# A helical minibinder for a bacterial ArsR-type protein

An arginine projects from a helical surface otherwise rich in leucine and alanine, placing a long, positively charged side chain amid nonpolar ones. This site belongs to a bacterial HTH arsR-type domain-containing protein, and a 91-residue minibinder is modelled against it.

Target sequence: MAVKLKALADPVRLRLFSAIASHAGGEACVCDVSAGLEVSQPTVSHHLKVLRDAGLLTSERRASWVYYAVVPDALASLSVLLGAVADTVGLPA

Starting binder: SKIMDMIARLEVKARRIFRILTSGSKVSPRLIGVSNTLRYLRNDLNDLKVHYIAGRSIYSDDELEEILEALGEVFDVLEKEVKKTKRRVNQ

Modelled complex:
């Protein structure tokens, strides 16, 4: 949880993550996301690796480019063990 | 409690960022992605709150403090990006 949040607590990484999360098809190459930023492609690639290593992105090499996609449950389930715990919601009375 | 105080402050901060995002008449494509990220993080904050109140958090108080501090850092970065983008759009 905290490791993922610390990875997002950077202006460039937050912009990259938000851009990928909103990109058509749910994935983007470094070329697509770097075109809208004031930073070099090597710098963008470094930040994307930091996000991947924190568990926020997955990556796949396609020809000469690496494509990144948001892990579907990375932020939506950060506070729950192994997924939804439906039984705990029904216990308190 | 200290944990509940931290959560409340983050909820206020998140609402403030949301108000900035929804102000004005123009929507930047960059702000759509930031809005989605904010929504995900608000859901996580709410999940942490609900599990903590129920006594079912998987985190110790020390771990929760670390998580909530990191979340606050993310909200601060989000607010700066939203204010910067809104300033450009609204001018």
């Amino acid at each position: 949880m905290a490791v993922k949040l610390k990875a997002l607590a950077d202006p460039v990484r937050l912009r990259l993550f938000s851009a990928i999360a909103s990109h058509a098809g749910g994935e983007a190459c470094v070329c697509d996301v770097s075109a809208g930023l004031e930073v070099s492609q090597p710098t963008v690639s470094h930040h994307l690796k930091v996000l991947r290593d924190a568990g926020l992105l997955t990556s796949e090499r396609r020809a000469s480019w690496v494509y990144y996609a948001v892990v579907p449950d990375a932020l939506a389930s950060l506070s729950v063990l192994l997924g939804a715990v439906a039984d705990t919601v029904g216990l308190p009375a | 409690s200290k944990i509940m105080d931290m959560i409340a402050r983050l909820e206020v901060k998140a609402r403030r960022i949301f108000r900035i995002l929804t102000s004005g008449s123009k929507v930047s494509p960059r702000l759509i992605g930031v809005s989605n990220t904010l929504r995900y993080l608000r859901n996580d904050l709410n999940d942490l709150k609900v599990h903590y109140i129920a006594g079912r958090s998987i985190y110790s108080d020390d771990e929760l403090e670390e998580i909530l501090e990191a979340l606050g850092e993310v909200f601060d970065v989000l607010e700066k990006e939203v204010k910067k983008t809104k300033r450009r759009v609204n001018q």

All structures and outcomes here are computed rather than measured, with each replacement judged by how a predictive model rates the interface.

The binder initially meets the target with helices 2 and 3. Helix 2 lies across target F17, S18 and L75, while helix 3 runs from target M1 to the arginine, R15. Each mutant is made from, and compared with, the best design so far, called the parent. All replacements are in the binder.

## V34→F

V34→F, in helix 2, is predicted to improve binding. The valine only grazes target S18, whereas phenylalanine rests against both S18 and R15. The ring probably fills space that valine cannot reach, along the arginine's hydrocarbon stem. Elsewhere, binder E81 shifts from target R15 to P11, and binder L41 eases away from target L75. This mutant becomes the parent.

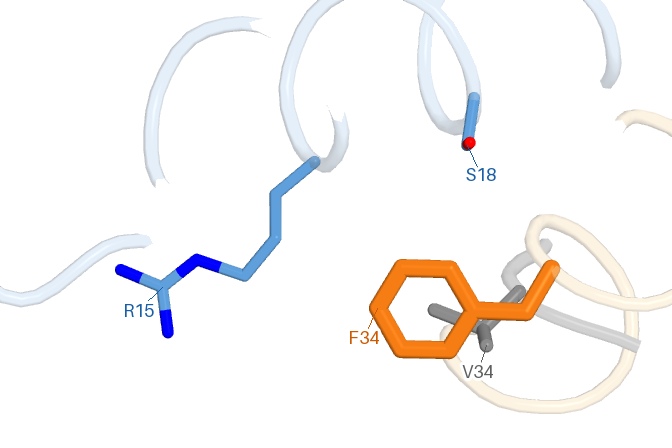
V34→F beside target R15 and S18, with the old side chain gray, the new one orange and target residues blue. In every panel, a dashed line is a polar contact in that particular model; some don't hold up in repeat predictions, and the text doesn't count them.

## D47→V/V74→M

With D47→V in helix 2 and V74→M in helix 3, predicted affinity falls sharply. In the parent, D47 merely brushes target L78, but V74 nestles among target L5, L8 and A9. Methionine may be too long for that recess, although the mutant cannot be placed reliably and either replacement could contribute.

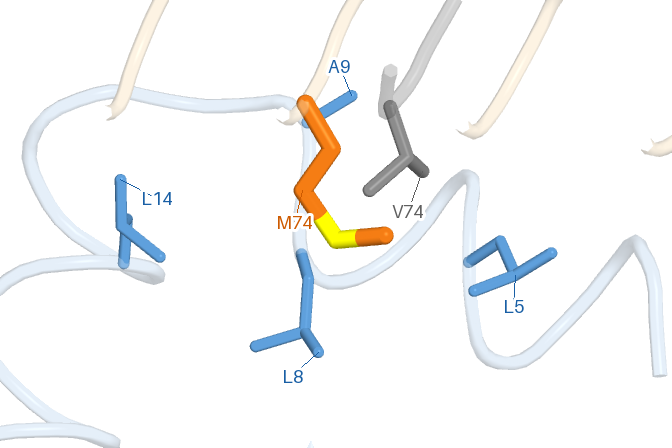
V74→M among target L5, L8, A9 and L14.

## D47→S

D47→S alone leaves predicted binding about the same, and the parent is kept. Serine gives up the marginal contact with target L78. The carboxylate therefore seems dispensable, which casts some suspicion on V74→M in the preceding pair, though serine says little about how valine would behave.

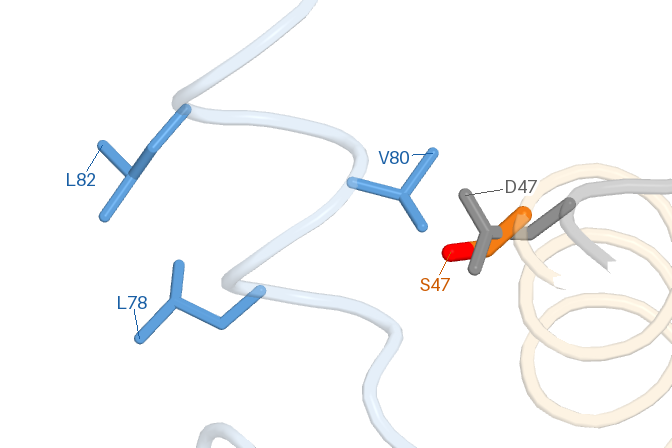
D47→S near target L78, V80 and L82.

## F34→L/A70→K

The pair F34→L/A70→K is predicted to destabilize the complex severely. The parent's F34 covers target R15 and S18, and A70, in helix 3, sits against target L5. No dependable arrangement emerges for the mutant. Losing the ring and forcing a long, charged chain against a leucine are both plausible costs.

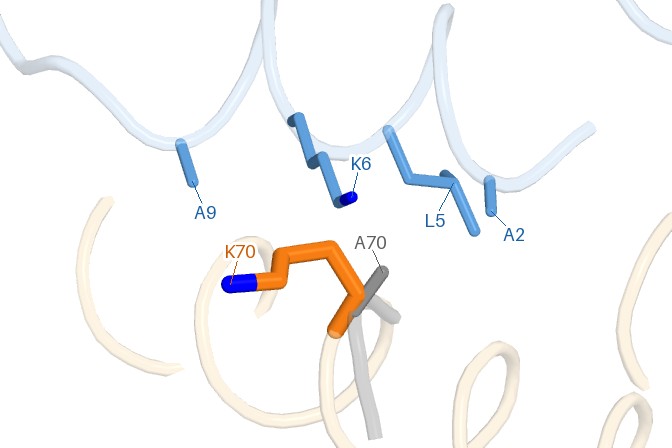
A70→K with target A2, L5, K6 and A9.

## V77→M

In helix 3, V77→M is predicted to weaken binding. Valine touches target A9, D10, P11 and L14, where a short loop leads into a helix. Methionine loses A9 while keeping the others, suggesting that a compact, branched side chain fits this corner better than a long, flexible one.

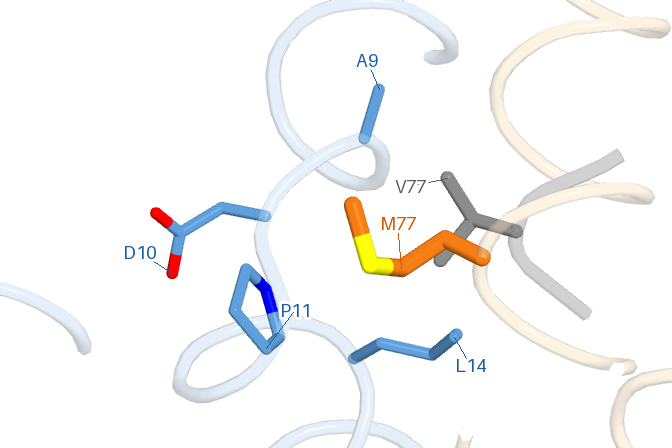
V77→M against target A9, D10, P11 and L14.

## V50→I/E66→D

Predicted affinity hardly moves with V50→I/E66→D, and neither is retained. Position 50, in helix 2, makes no lasting contact in either form. Shortening E66, in helix 3, removes its salt bridge to target K6 and loosens its contact with A2, while binder D47 gains a hydrogen bond to target S79. The bridge may be worth little, or the new bond may offset its loss.

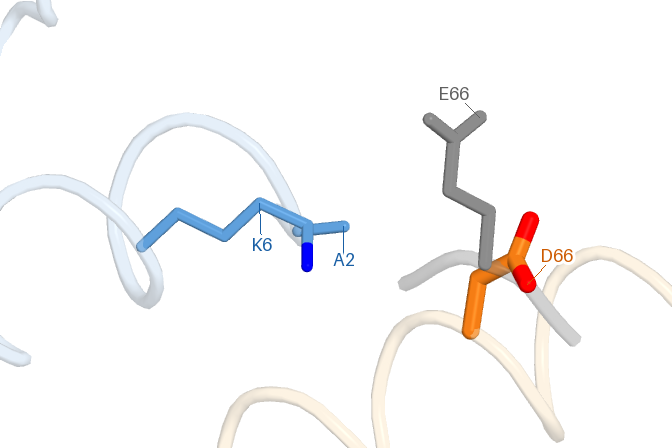
E66→D beside target A2 and K6.

## Y40→A/A70→V

Together, Y40→A and A70→V are predicted to impair binding. Position 40, in helix 2, still touches target L75, though with a much smaller side chain. V70 reaches target K6 as well as L5, and binder E66 loses contact with target A2. A new salt bridge from binder E81 to target R15 does not make up the difference. The missing ring or crowding at position 70 could be responsible.

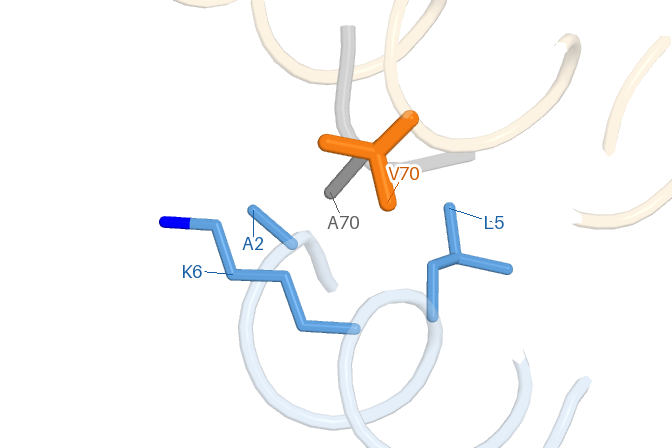
A70→V with target A2, L5 and K6.

## M4→L/H51→A

The mutant M4→L/H51→A is predicted to bind much like the parent, which stays in place. Position 4, in helix 1, has no persistent target contact before or after. In helix 2, alanine gives up the histidine's contact with target L78, so that contact appears to contribute little.

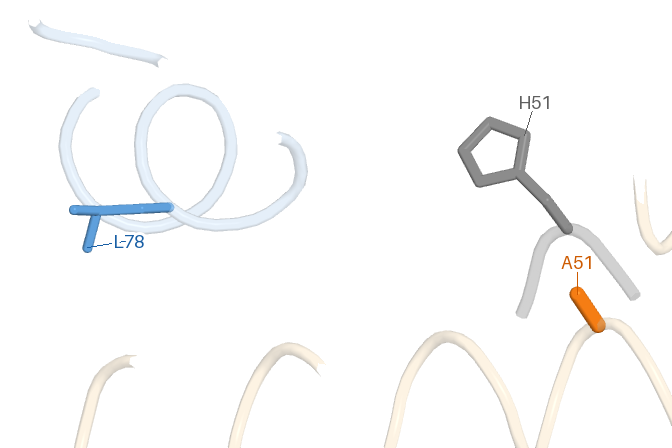
H51→A next to target L78.

## N43→T/E81→Y

Combining N43→T with E81→Y is predicted to weaken binding greatly. In the parent, N43 in helix 2 has no regular partner, and E81 in helix 3 lies against target P11. The mutant's placement is too uncertain to reveal new contacts. Exchanging an acid for a bulky ring near target R15 may be unfavorable, but threonine's modest helix propensity could also matter.

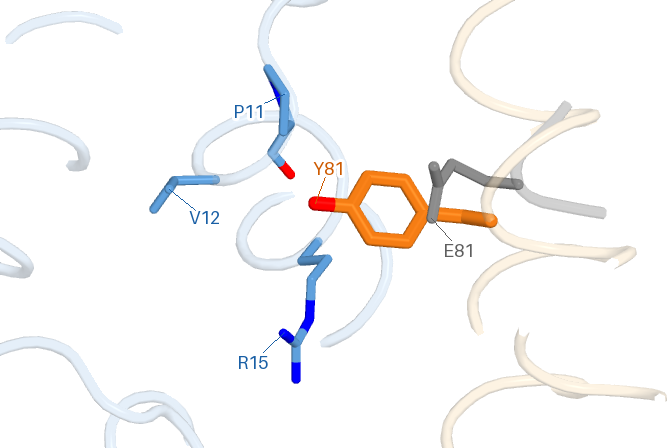
E81→Y near target P11, V12 and R15.

## N43→F/A70→T

Predicted affinity falls with N43→F/A70→T. F43 now reaches target L82, and T70 touches target K6 in addition to L5. Binder F18 and R42 also engage the target's tail, at A93 and P92 respectively. These added contacts do not explain the decline. Every enlargement of A70 accompanies a predicted loss, which hints at limited room, although none is tested alone.

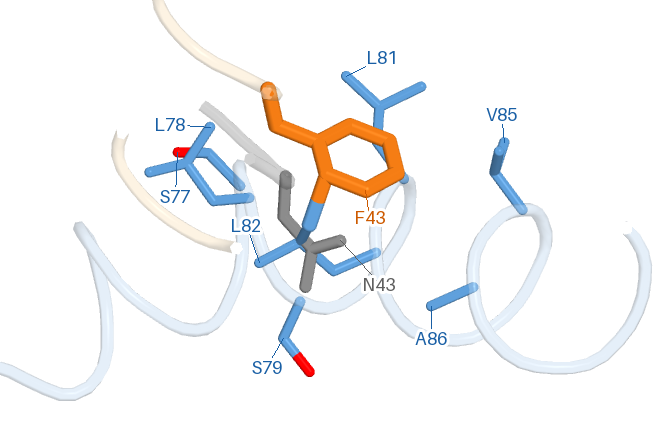
N43→F beside target L82 and its neighbors, including L78, L81 and V85.

## R30→M/N36→I

R30→M/N36→I, both in helix 2, is predicted to strengthen binding. R30 donates a hydrogen bond to the backbone of target G36, but also holds its positive charge close to target R15. Methionine instead lies along target R15, S18 and A19. Where N36 only skims target S22, isoleucine settles against A21 and S22.

The backbones of binder P29 and E81 also gain hydrogen bonds, to target S22 and R15 respectively. Relief of repulsion and broader nonpolar contact probably both help, but their shares cannot be separated. The double mutant is the new parent.

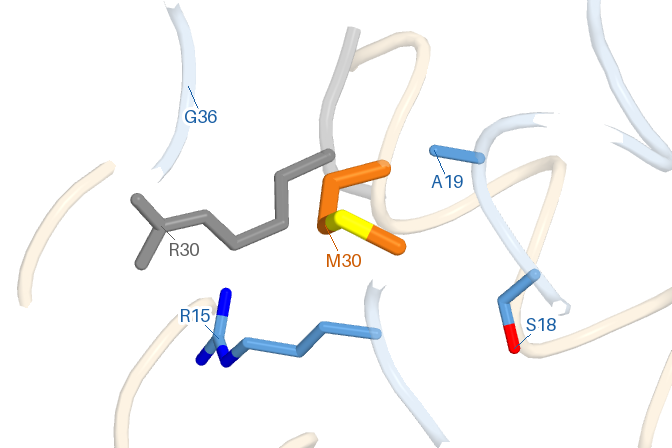
R30→M with target R15, S18, A19 and G36.

## F18→K

F18→K, in helix 1, has no appreciable effect on predicted binding and is not adopted. Neither side chain engages the target consistently. The hydrogen bond from binder P29 to target S22 disappears, suggesting that it is not essential.

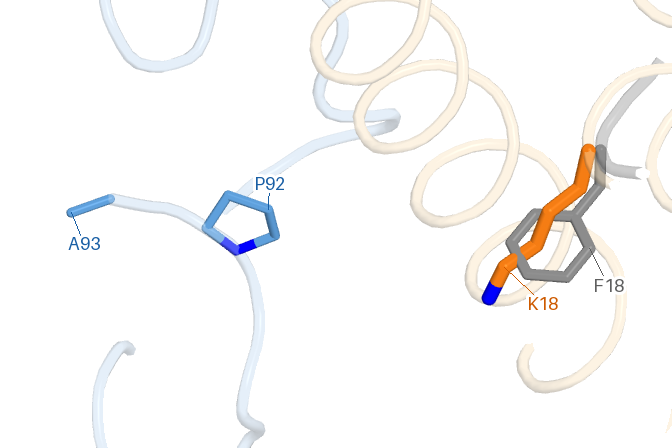
F18→K with target P92 and A93.

## L41→Q

The single replacement L41→Q, in helix 2, is predicted to impair binding severely. Leucine makes only light contact with target L5 and L75, and the mutant has no trustworthy bound arrangement. Such slight contacts do not account for so large an effect. L41 may support the binder's own helical packing, or occupy an enclosed space where a polar amide is costly.

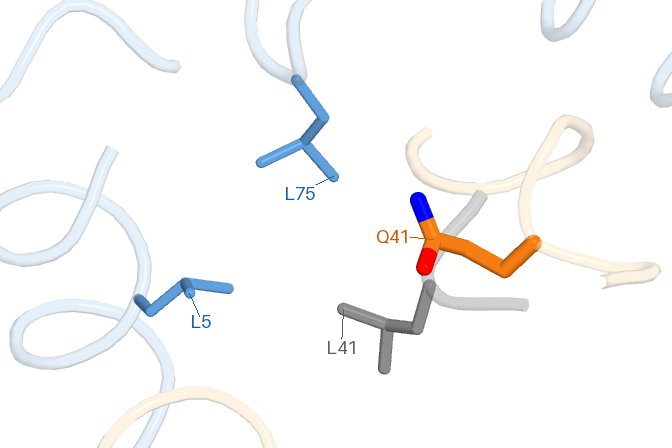
L41→Q laid onto the parent's pose, near target L5 and L75.

## D44→L/H51→G

Predicted affinity rises with D44→L/H51→G, and both helix 2 replacements are carried forward. The aspartate lies against target L75, whereas leucine meets target M1 and L5. Position 51, which has no stable contact in this parent, just approaches target S79 and V80 as glycine. Trading a charge for hydrocarbon beside a nonpolar patch is a plausible explanation, though the pair does not isolate it.

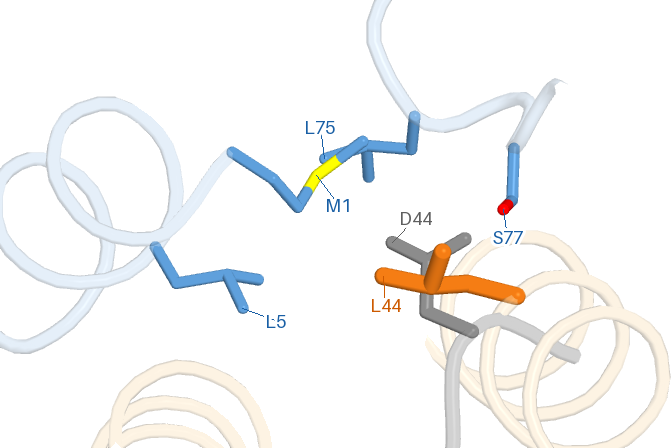
D44→L among target M1, L5, L75 and S77.

## V50→Q/E73→A

V50→Q/E73→A leaves the predicted stability of the complex essentially unchanged, so the parent stands. Position 50 again finds no lasting partner, and position 73, in helix 3, grazes target A9 as either glutamate or alanine. Both appear peripheral.

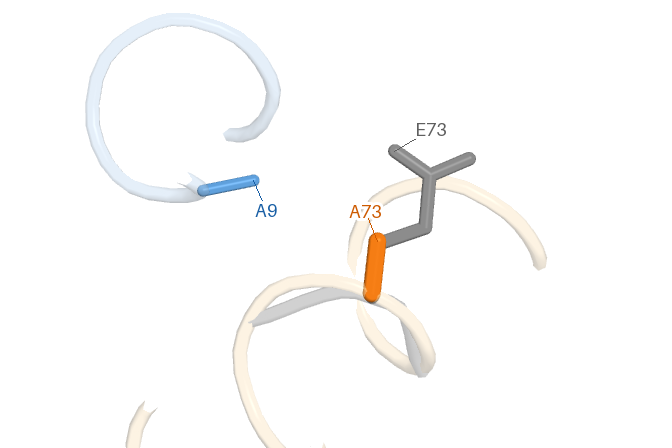
E73→A beside target A9.

## G51→A/V89→I

With G51→A/V89→I, predicted affinity stays about level, and the parent is again kept. A51 remains in faint contact with target S79 but no longer V80, while position 89, at the end of helix 3, stays disengaged. Glycine thus seems unnecessary at position 51, consistent with L44 supplying the earlier gain.

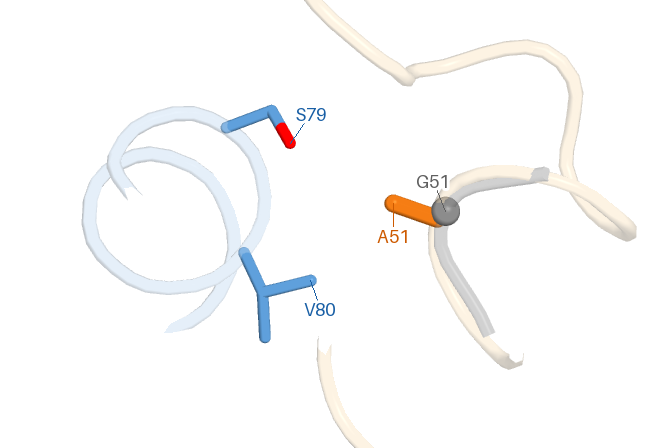
G51→A near target S79 and V80.

## T37→F/L41→F

Introducing T37→F/L41→F into helix 2 is predicted to destabilize the complex greatly. T37 touches target F17 and hydrogen-bonds to S18. F37 contacts target L14, F17 and S18 but cannot form that bond, and F41 presses against target L5 and L8. Meanwhile, binder M30 loses target S18 and A19, and binder Y40 moves from target F17 to L75. The added bulk may lever the helix out of its seat, and the pair is not retained.

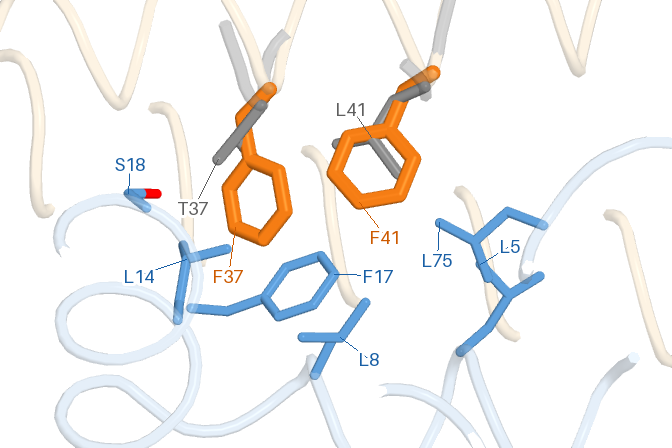
T37→F/L41→F with target L5, L8, L14, F17, S18 and L75.

## R30→M/V34→F/N36→I/D44→L/H51→G

The highest-ranked design carries these five replacements, all in helix 2. Its interface is modelled with confidence, and it is predicted to bind far better than the starting binder.

Final binder: SKIMDMIARLEVKARRIFRILTSGSKVSPMLIGFSITLRYLRNLLNDLKVGYIAGRSIYSDDELEEILEALGEVFDVLEKEVKKTKRRVNQ

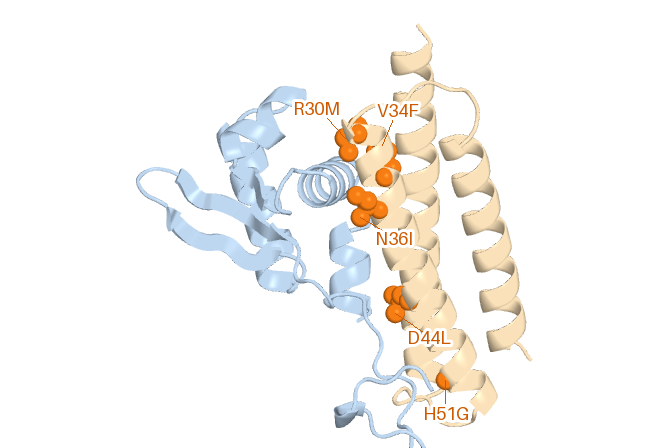
The final complex, with the target pale blue, the binder pale orange and side chains that differ from the start as orange spheres.

## What this target wants from a binder

The predictions favor nonpolar cover around target R15 and the helix that carries it. The binder supplies this with an aromatic ring at 34, methionine at 30 and isoleucine at 36, while the small T37 hydrogen-bonds to target S18 and Y40 rests on target F17. In the final model, binder E81 answers the charge of R15 with a salt bridge, and binder T85 adds a hydrogen bond.

Along the target's stretch from M1 to L14, the predictions favor aliphatic binder side chains of closely matched size: leucine at 41 and 44, alanine at 70, and valine at 74 and 77. Binder I67, L71 and L78 complete this surface but are not varied. Binder positions 4, 18, 50, 51, 73 and 89 appear tolerant of the replacements tried, and 47 accepts serine.

The clearest things to avoid are glutamine at 41 and methionine at 77, each predicted to weaken binding on its own. Paired replacements argue more tentatively against positive charge at 30, an acid at 44, and added bulk at 37, 41, 70, 74 or 81. On this surface, the predictions favor a larger side chain only where there appears to be room for it.